# Reading a nanobody interface on ribosomal protein L7ae

The target is the 50S ribosomal protein L7ae from Bacillota.

Target sequence: MNLDLLKRSNKSVGTKQAIKAVQKGLAVQVLIAEDAESHIVTPLYELCAEKNVEVIKVDSMAALGKACGIDVGTASVAILK

Starting nanobody, numbered straight along the chain: QVQLVESVGGLVQPGDSLRLSCAASGPTFDNYAMAWFRQVPGKEREFVSHITRTGFPFYADSVEGRFTISRDSAKRTVYLQMNTLAPEDTAAYYCAAVDPGVYYPDDPSSYDSWGQGTLVTVSS

Structure prediction before any mutation:
Amino acid sequence: MNLDLLKRSNKSVGTKQAIKAVQKGLAVQVLIAEDAESHIVTPLYELCAEKNVEVIKVDSMAALGKACGIDVGTASVAILK
Amino acid sequence: QVQLVESVGGLVQPGDSLRLSCAASGPTFDNYAMAWFRQVPGKEREFVSHITRTGFPFYADSVEGRFTISRDSAKRTVYLQMNTLAPEDTAAYYCAAVDPGVYYPDDPSSYDSWGQGTLVTVSS
């Protein structure tokens, strides 16, 4: 799956930032990396289920970070309204 | 119970365009994320395109820039506009749907409902 469209998307990068975006009702969907540490991302999964926010799984933090235009991996990204 | 019906495909020449549609029956179309997959005989189903509930698209690398996915809530229909068709695009095309929570858009096992498929042939 090509993630290049994320580079131009309005987004919050990182699990803490994604949690804040979902709490504020600003997130339309969230992407979470398969290789992310479970205890880090579990609160985001639970919040998305509560708020009925779509969660898209991607293969790796490296791929997700690259798609966001950063040199490091990221566990989570929220796509914003 | 979501039922998916693809439009009739076709036989086209290289460089031609074709638009597929997928009509969904059911009261909750807006709750579904939708996708197109394709299959060549003897190979596994290949991800083509996905559109989220909110209309955000994703594409396979092989079709990015040539294909466009869209959705129309009033018609309960997902479209795949296929431009610049090449012989390697020859396949059976399948529409798929999921009532999403957590899923992999490019994995066929994520999808709960499937159309019967429609054949697209691009002559060589």

Every structure and ranking here is computed by a prediction model; nobody has measured binding.

## CDR2 and CDR3 around the target's Met1

What happens when Phe58→Asn in CDR2 joins Gly101→Ala and Asp106→His in CDR3? The trio ranks far lower than the starting design, which stays the current lead. Phe58 rests against the target's Met1, Leu3 and Ile56, whereas Asn58 keeps only Met1. Ala101 preserves the backbone pairing with Val55, but His106 loses a hydrogen bond to the backbone of Met1. A small polar side chain probably suits this greasy patch poorly, though the three changes can't be separated.

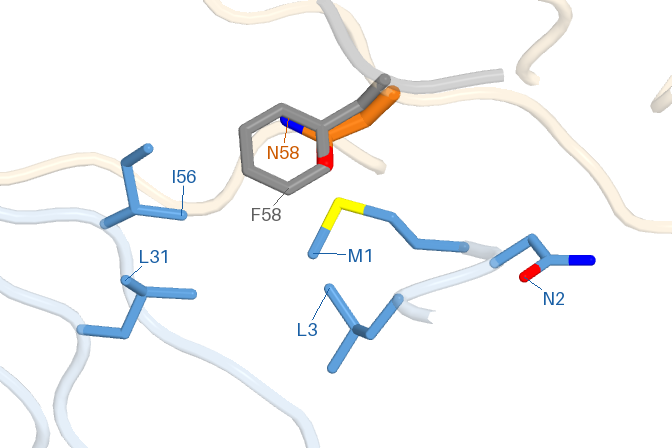
Phe58→Asn beside the target's Met1, Asn2, Leu3, Leu31 and Ile56, with the old side chain gray, the new one orange and the target's residues blue. Throughout, dashed lines are the polar contacts of just the one model drawn; only those that persist from model to model count as bonds in the text.

Can position 58 take a branched side chain, Phe58→Ile, alongside Ala33→Ser in CDR1 and Asp107→Arg in CDR3? This set ranks higher and becomes the current lead. Ile58 still covers Met1 and Leu3, though not Ile56. Ser33 gains a hydrogen bond to the target's Glu54, where Ala33 made only slight contact. Arg107 just reaches Glu34 and Asp59, and its positive charge plausibly suits those acids better than Asp107 did. Which substitution matters most is unresolved.

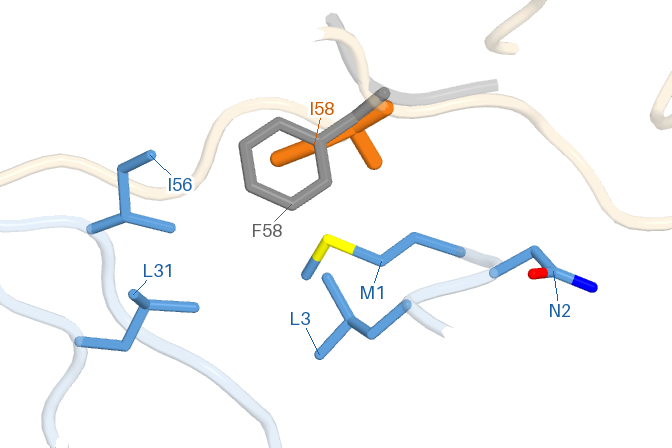
Phe58→Ile beside the target's Met1, Asn2, Leu3, Leu31 and Ile56.

Does an aromatic ring at 58 fit this new setting? The round combines Ile58→Phe with Thr54→Arg, also in CDR2, and Pro105→Tyr in CDR3. It ranks far lower, so the lead stands. Phe58 now lies against Leu31 and Ile56 instead of Met1 and Leu3, and Tyr105 also lets go of Met1. Arg54 sits near the target's Lys81, and repulsion between these positive charges may contribute. Nearby, Tyr59 and Asp61 lose their hydrogen bonds with Asn2.

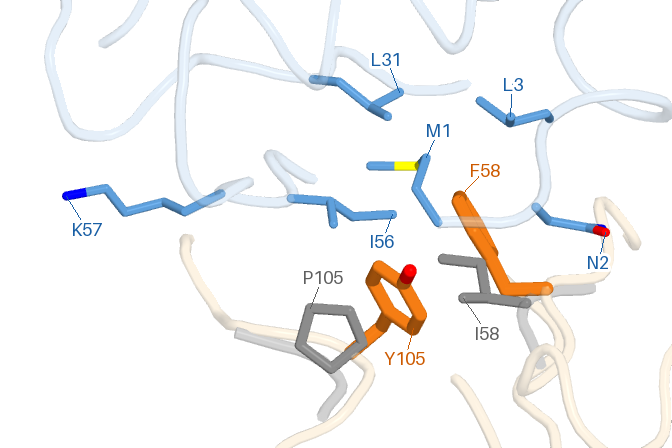
Ile58→Phe and Pro105→Tyr beside the target's Met1, Asn2, Leu3, Leu31, Ile56 and Lys57.

## CDR3 along the Val55–Lys57 strand

How much does the hydroxyl of Tyr103 matter? Tyr103→Phe removes it, while Gly101→Ser and Asp106→Tyr alter the same loop. Together they rank far lower, and the lead is unchanged. Tyr103 hydrogen-bonds to Glu54 and pairs through its backbone with Val55 and Lys57; Phe103 keeps the pairing but not the Glu54 bond. That missing polar contact may be part of the cost. Ser101 retains its backbone pairing, and Tyr106 even gains a bond to Asp59, so the contacts leave much unexplained.

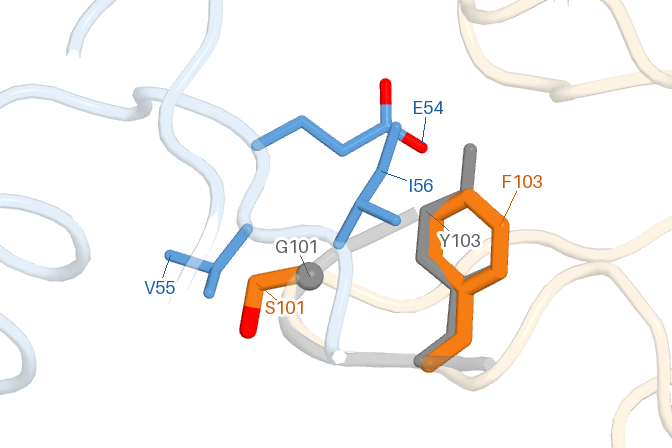
Tyr103→Phe and Gly101→Ser beside the target's Glu54, Val55 and Ile56.

Will the start of CDR3 accept bulk? Here Gly101→Ile and Pro100→Tyr are paired with Pro57→Thr in CDR2. The result ranks level with the lead, which is kept. Ile101 holds the backbone pairing with Val55, while Tyr100 loses Pro100's contact with Glu54 and Thr57 only grazes Leu5. Arg53, meanwhile, gains packing against Glu54. Keeping the backbone pairing may help the loop absorb these changes.

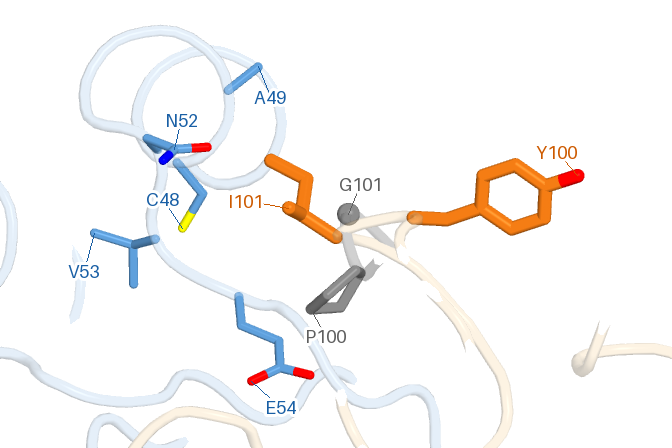
Gly101→Ile and Pro100→Tyr beside the target's Cys48, Ala49, Asn52, Val53 and Glu54.

## CDR2 and CDR3 on either side of Glu54

Can other large side chains replace Arg53 and Phe56 in CDR2? The round makes Arg53→Tyr, Phe56→Met and Tyr59→Arg. It ranks about level, and the lead carries on. Tyr53 gives up the salt bridge with Glu54, but packs against that residue and hydrogen-bonds to the backbone of Val28. Met56 remains among hydrophobic neighbors, Leu6 and Ile79, and Arg59 keeps its backbone pairing with Asn2. These replacement contacts probably offset some of the losses.

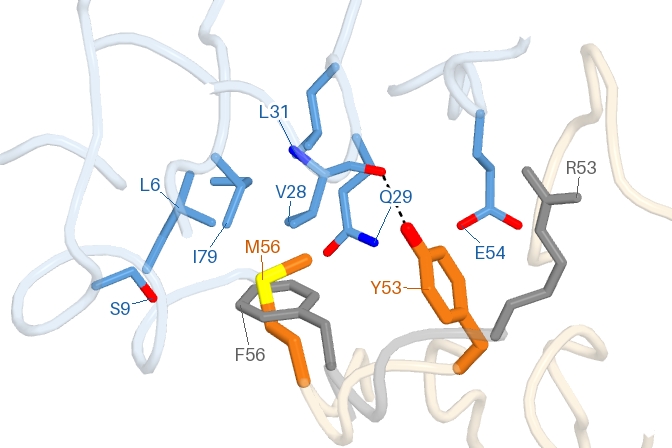
Phe56→Met and Arg53→Tyr beside the target's Leu6, Ser9, Val28, Gln29, Leu31, Glu54 and Ile79.

What if CDR3 is reshaped at three points, with Pro100→Gly, Val102→Ala and Pro105→Tyr? It ranks far lower, leaving the lead in place. In the lead, Pro100 meets Glu54, Val102 lies against Tyr45, Val55 and Lys57, and Pro105 covers Met1 and Ile56. The model can't settle where the variant sits, so its new contacts are unreadable. Tyr105's extra bulk is one plausible problem, but the blame can't be assigned.

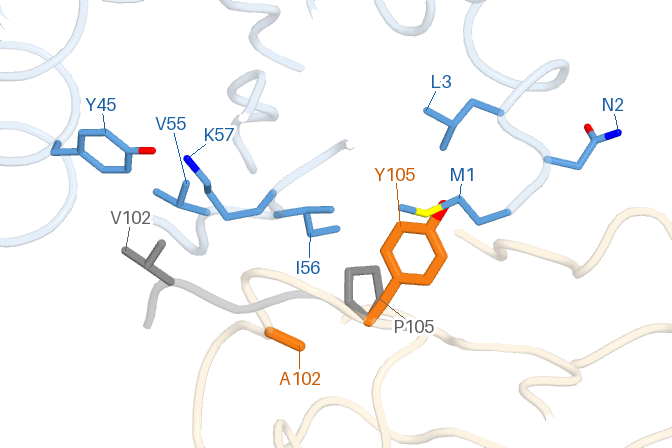
Pro105→Tyr and Val102→Ala, laid onto the earlier design's pose, beside the target's Met1, Asn2, Leu3, Tyr45, Val55, Ile56 and Lys57.

Could smaller or less polar side chains serve both loops? Phe56→Ile is tried with Val102→Leu and Tyr104→Phe. The ranking barely moves, so the lead remains. Ile56 leaves the target's helix residues Leu5 and Leu6 for Val28 and Gln29. Leu102 keeps all of Val102's contacts, while Phe104 loses a hydrogen bond to Glu34 but still lies against Glu34 and Lys57. Arg107 now forms a salt bridge with Asp59, an attraction that may balance the losses.

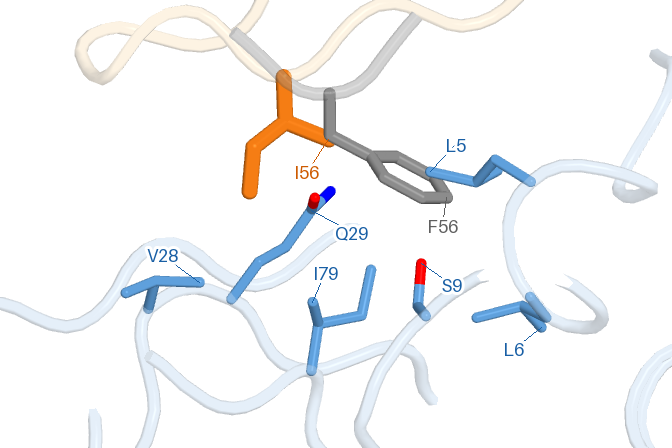
Phe56→Ile beside the target's Leu5, Leu6, Ser9, Val28, Gln29 and Ile79.

How does CDR3 respond to an acid at its center? Tyr103→Asp is made with Asp106→Ile and Arg107→Lys. The set ranks far lower and is dropped. Tyr103 had bonded to Glu54 and packed on Glu54 and Ile56; Asp106 had rested on Met1. No dependable placement emerges for the variant, so its contacts can't be compared. Asp103 would bring a negative charge toward Glu54, a likely source of repulsion, although the other two changes may also matter.

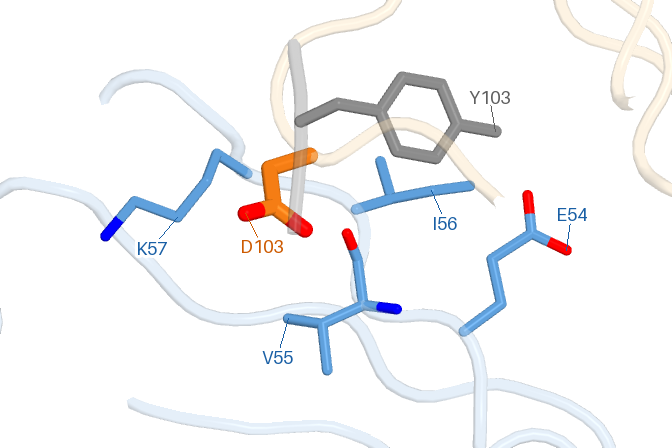
Tyr103→Asp, laid onto the earlier design's pose, beside the target's Glu54, Val55, Ile56 and Lys57.

Can asparagine do the work at three contact points? The substitutions are Thr52→Asn in CDR2, with Gly101→Asn and Tyr103→Asn in CDR3. They rank far lower, and the lead survives. Asn52 bonds to Gln29, Glu54 and the backbone of Val28, yet Asn101 loses its backbone pairing with Val55. Asn103 retains pairing only with Lys57 and gives up Tyr103's contacts with Glu54 and Ile56. Losing the aromatic ring probably hurts, alongside the weakened strand pairing.

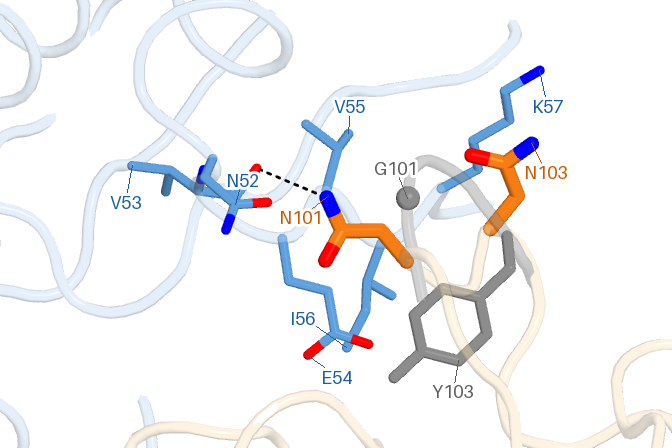
Tyr103→Asn and Gly101→Asn beside the target's Asn52, Val53, Glu54, Val55, Ile56 and Lys57.

## CDR2 from position 53 to 59

Is it enough to keep a positive charge at 53 while trimming its neighbors? This round brings Arg53→Lys, Phe56→Thr and Tyr59→Ser. It ranks far lower, so nothing carries forward. Arg53 had a salt bridge with Glu54, Phe56 had lain over Leu5, Leu6 and Gln29, and Tyr59 had paired with Asn2 through its backbone. The variant's placement is too uncertain to compare contacts. Small, polar Thr56 is likely a poor match for the two leucines, but its share of the drop is unknown.

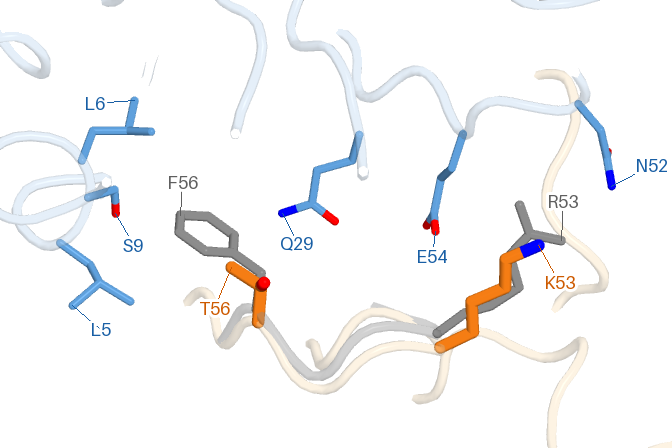
Phe56→Thr and Arg53→Lys, laid onto the earlier design's pose, beside the target's Leu5, Leu6, Ser9, Gln29, Asn52 and Glu54.

## The start of CDR3 and its CDR2 neighbor

What does exchanging bulk between neighboring positions do? Gly101→Leu adds it, Val102→Ala trims it, and Thr54→Val changes CDR2. The trio ranks higher and becomes the current lead. Leu101 newly packs against Asn52 and Glu54 while keeping its backbone pairing with Val55. Ala102 still meets Tyr45 and Val55, though not Lys57; Val54 loses a hydrogen bond to Gln29. The added surface at 101 may help, but the round doesn't isolate it.

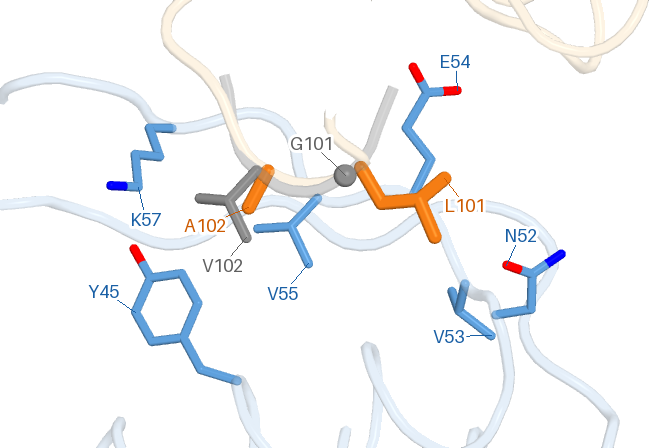
Val102→Ala and Gly101→Leu beside the target's Tyr45, Asn52, Val53, Glu54, Val55 and Lys57.

Would a charged side chain work at 101? Leu101→Arg is tested with Ala102→Val and Ser33→Ala, the latter two restoring starting residues. The combination ranks far lower, so the lead holds. Arg101 bonds to Asn52 and keeps the backbone pairing, but loses Leu101's packing. Val102 regains Lys57, while Ala33 loses the bond to Glu54. Less nonpolar packing at 101 may contribute; several contacts improve elsewhere, so the size of the drop isn't fully explained.

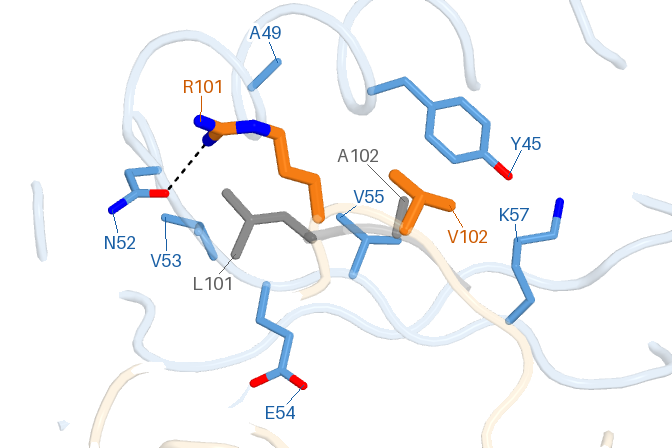
Leu101→Arg and Ala102→Val beside the target's Tyr45, Ala49, Asn52, Val53, Glu54, Val55 and Lys57.

## Both loops, from Met1 to Asp59

Can three conservative exchanges pass unnoticed? They are Ile58→Leu and Tyr59→Phe in CDR2, and Tyr103→Phe in CDR3. The variant ranks lower, though not drastically, and the lead stays. Leu58 keeps Met1 and Ile56, and Phe59 keeps its backbone pairing with Asn2. Phe103 loses the hydrogen bond to Glu54 and contact with Ile56. The missing hydroxyl is a reasonable suspect, not an isolated cause.

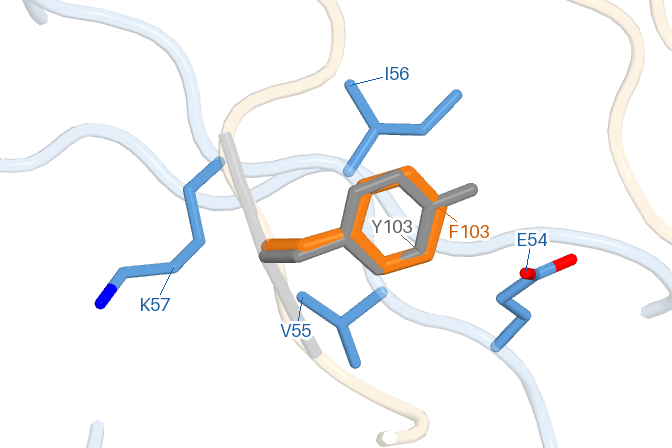
Tyr103→Phe beside the target's Glu54, Val55, Ile56 and Lys57.

What if two positive side chains disappear together? Arg53→Thr and Arg107→Phe do this, with Phe56→Met beside them. The design ranks far lower and is set aside. Arg53 and Arg107 had formed salt bridges with Glu54 and Asp59, while Phe56 had covered Leu5, Leu6 and Ile79. The variant has no reliable placement, so its own contacts remain unknown. Removing both charge pairings is a plausible reason.

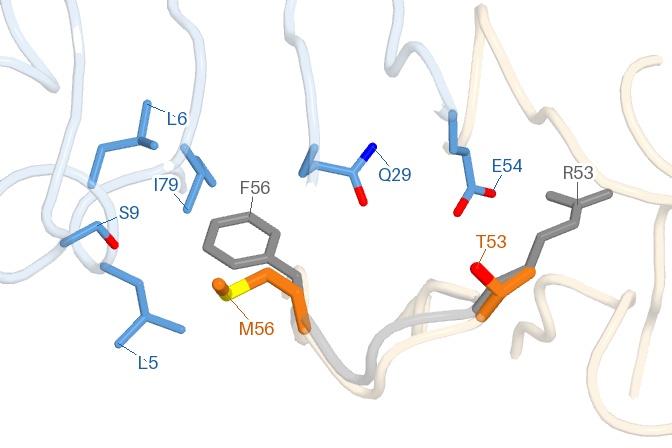
Phe56→Met and Arg53→Thr, laid onto the earlier design's pose, beside the target's Leu5, Leu6, Ser9, Gln29, Glu54 and Ile79.

Can a slimmer residue fill position 56? Phe56→Val is combined with Ala102→Leu and Tyr104→Gln. The set ranks far lower, and the lead is retained. Val56 only brushes Gln29, leaving Leu5, Leu6 and Ile79 behind. Leu102 swaps Tyr45 for Lys57; Gln104 keeps its bond to Glu34 but packs only on Lys57. Arg107 also loses its salt bridge. Val's smaller hydrophobic surface likely contributes.

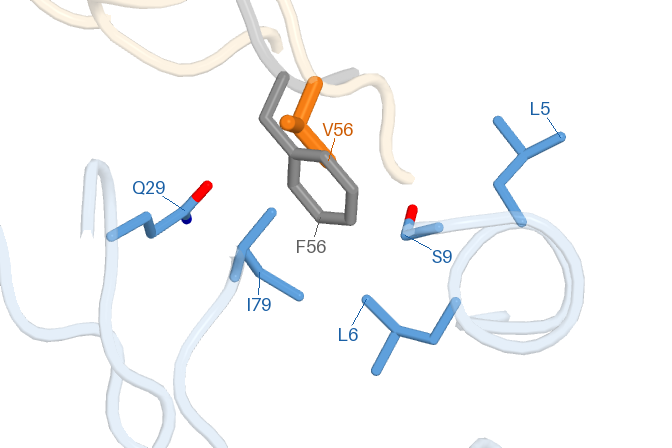
Phe56→Val beside the target's Leu5, Leu6, Ser9, Gln29 and Ile79.

## The complete interface

The overall best carries Ser33, Val54, Ile58, Leu101, Ala102 and Arg107, and is predicted to rank far higher than the start.

Final nanobody: QVQLVESVGGLVQPGDSLRLSCAASGPTFDNYSMAWFRQVPGKEREFVSHITRVGFPIYADSVEGRFTISRDSAKRTVYLQMNTLAPEDTAAYYCAAVDPLAYYPDRPSSYDSWGQGTLVTVSS

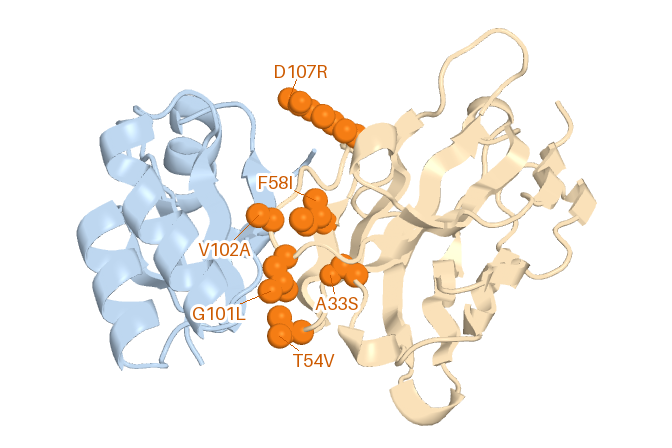
The whole final complex, with the target pale blue, the binder pale orange and the side chains that differ from the start shown as orange spheres.

## What this target wants from a binder

The predictions favor Tyr at 103, joining an aromatic ring, a bond to Glu54 and backbone pairing with Val55 and Lys57. Phe, Asp and Asn there all appear in lower-ranking sets. Position 56 favors a large hydrophobic side chain over Leu5, Leu6 and Ile79: Met and Ile can hold level, though Met also appears in a failed combination, while Thr and Val appear only in far lower ones.

At 58, Ile suits the Met1 and Ile56 patch in the best design; polar Asn looks risky. At 101, Leu adds packing and Ile can hold level, but backbone pairing alone doesn't rescue sets with Ala, Ser or Arg. Keep Pro105, since both sets with Tyr rank far lower.

Near Glu54 and Asp59, favor Arg at 53 and 107, with Ser33 as a further partner for Glu54. Tyr53 can hold level, so charge isn't the only answer there. Avoid an acid at 103 or a positive charge at 54 near Lys81. Asp106 is less clear: it sits uneasily near Asp59, yet sets replacing it rank far lower. Because substitutions arrived together, these are preferences to test singly, not proven rules.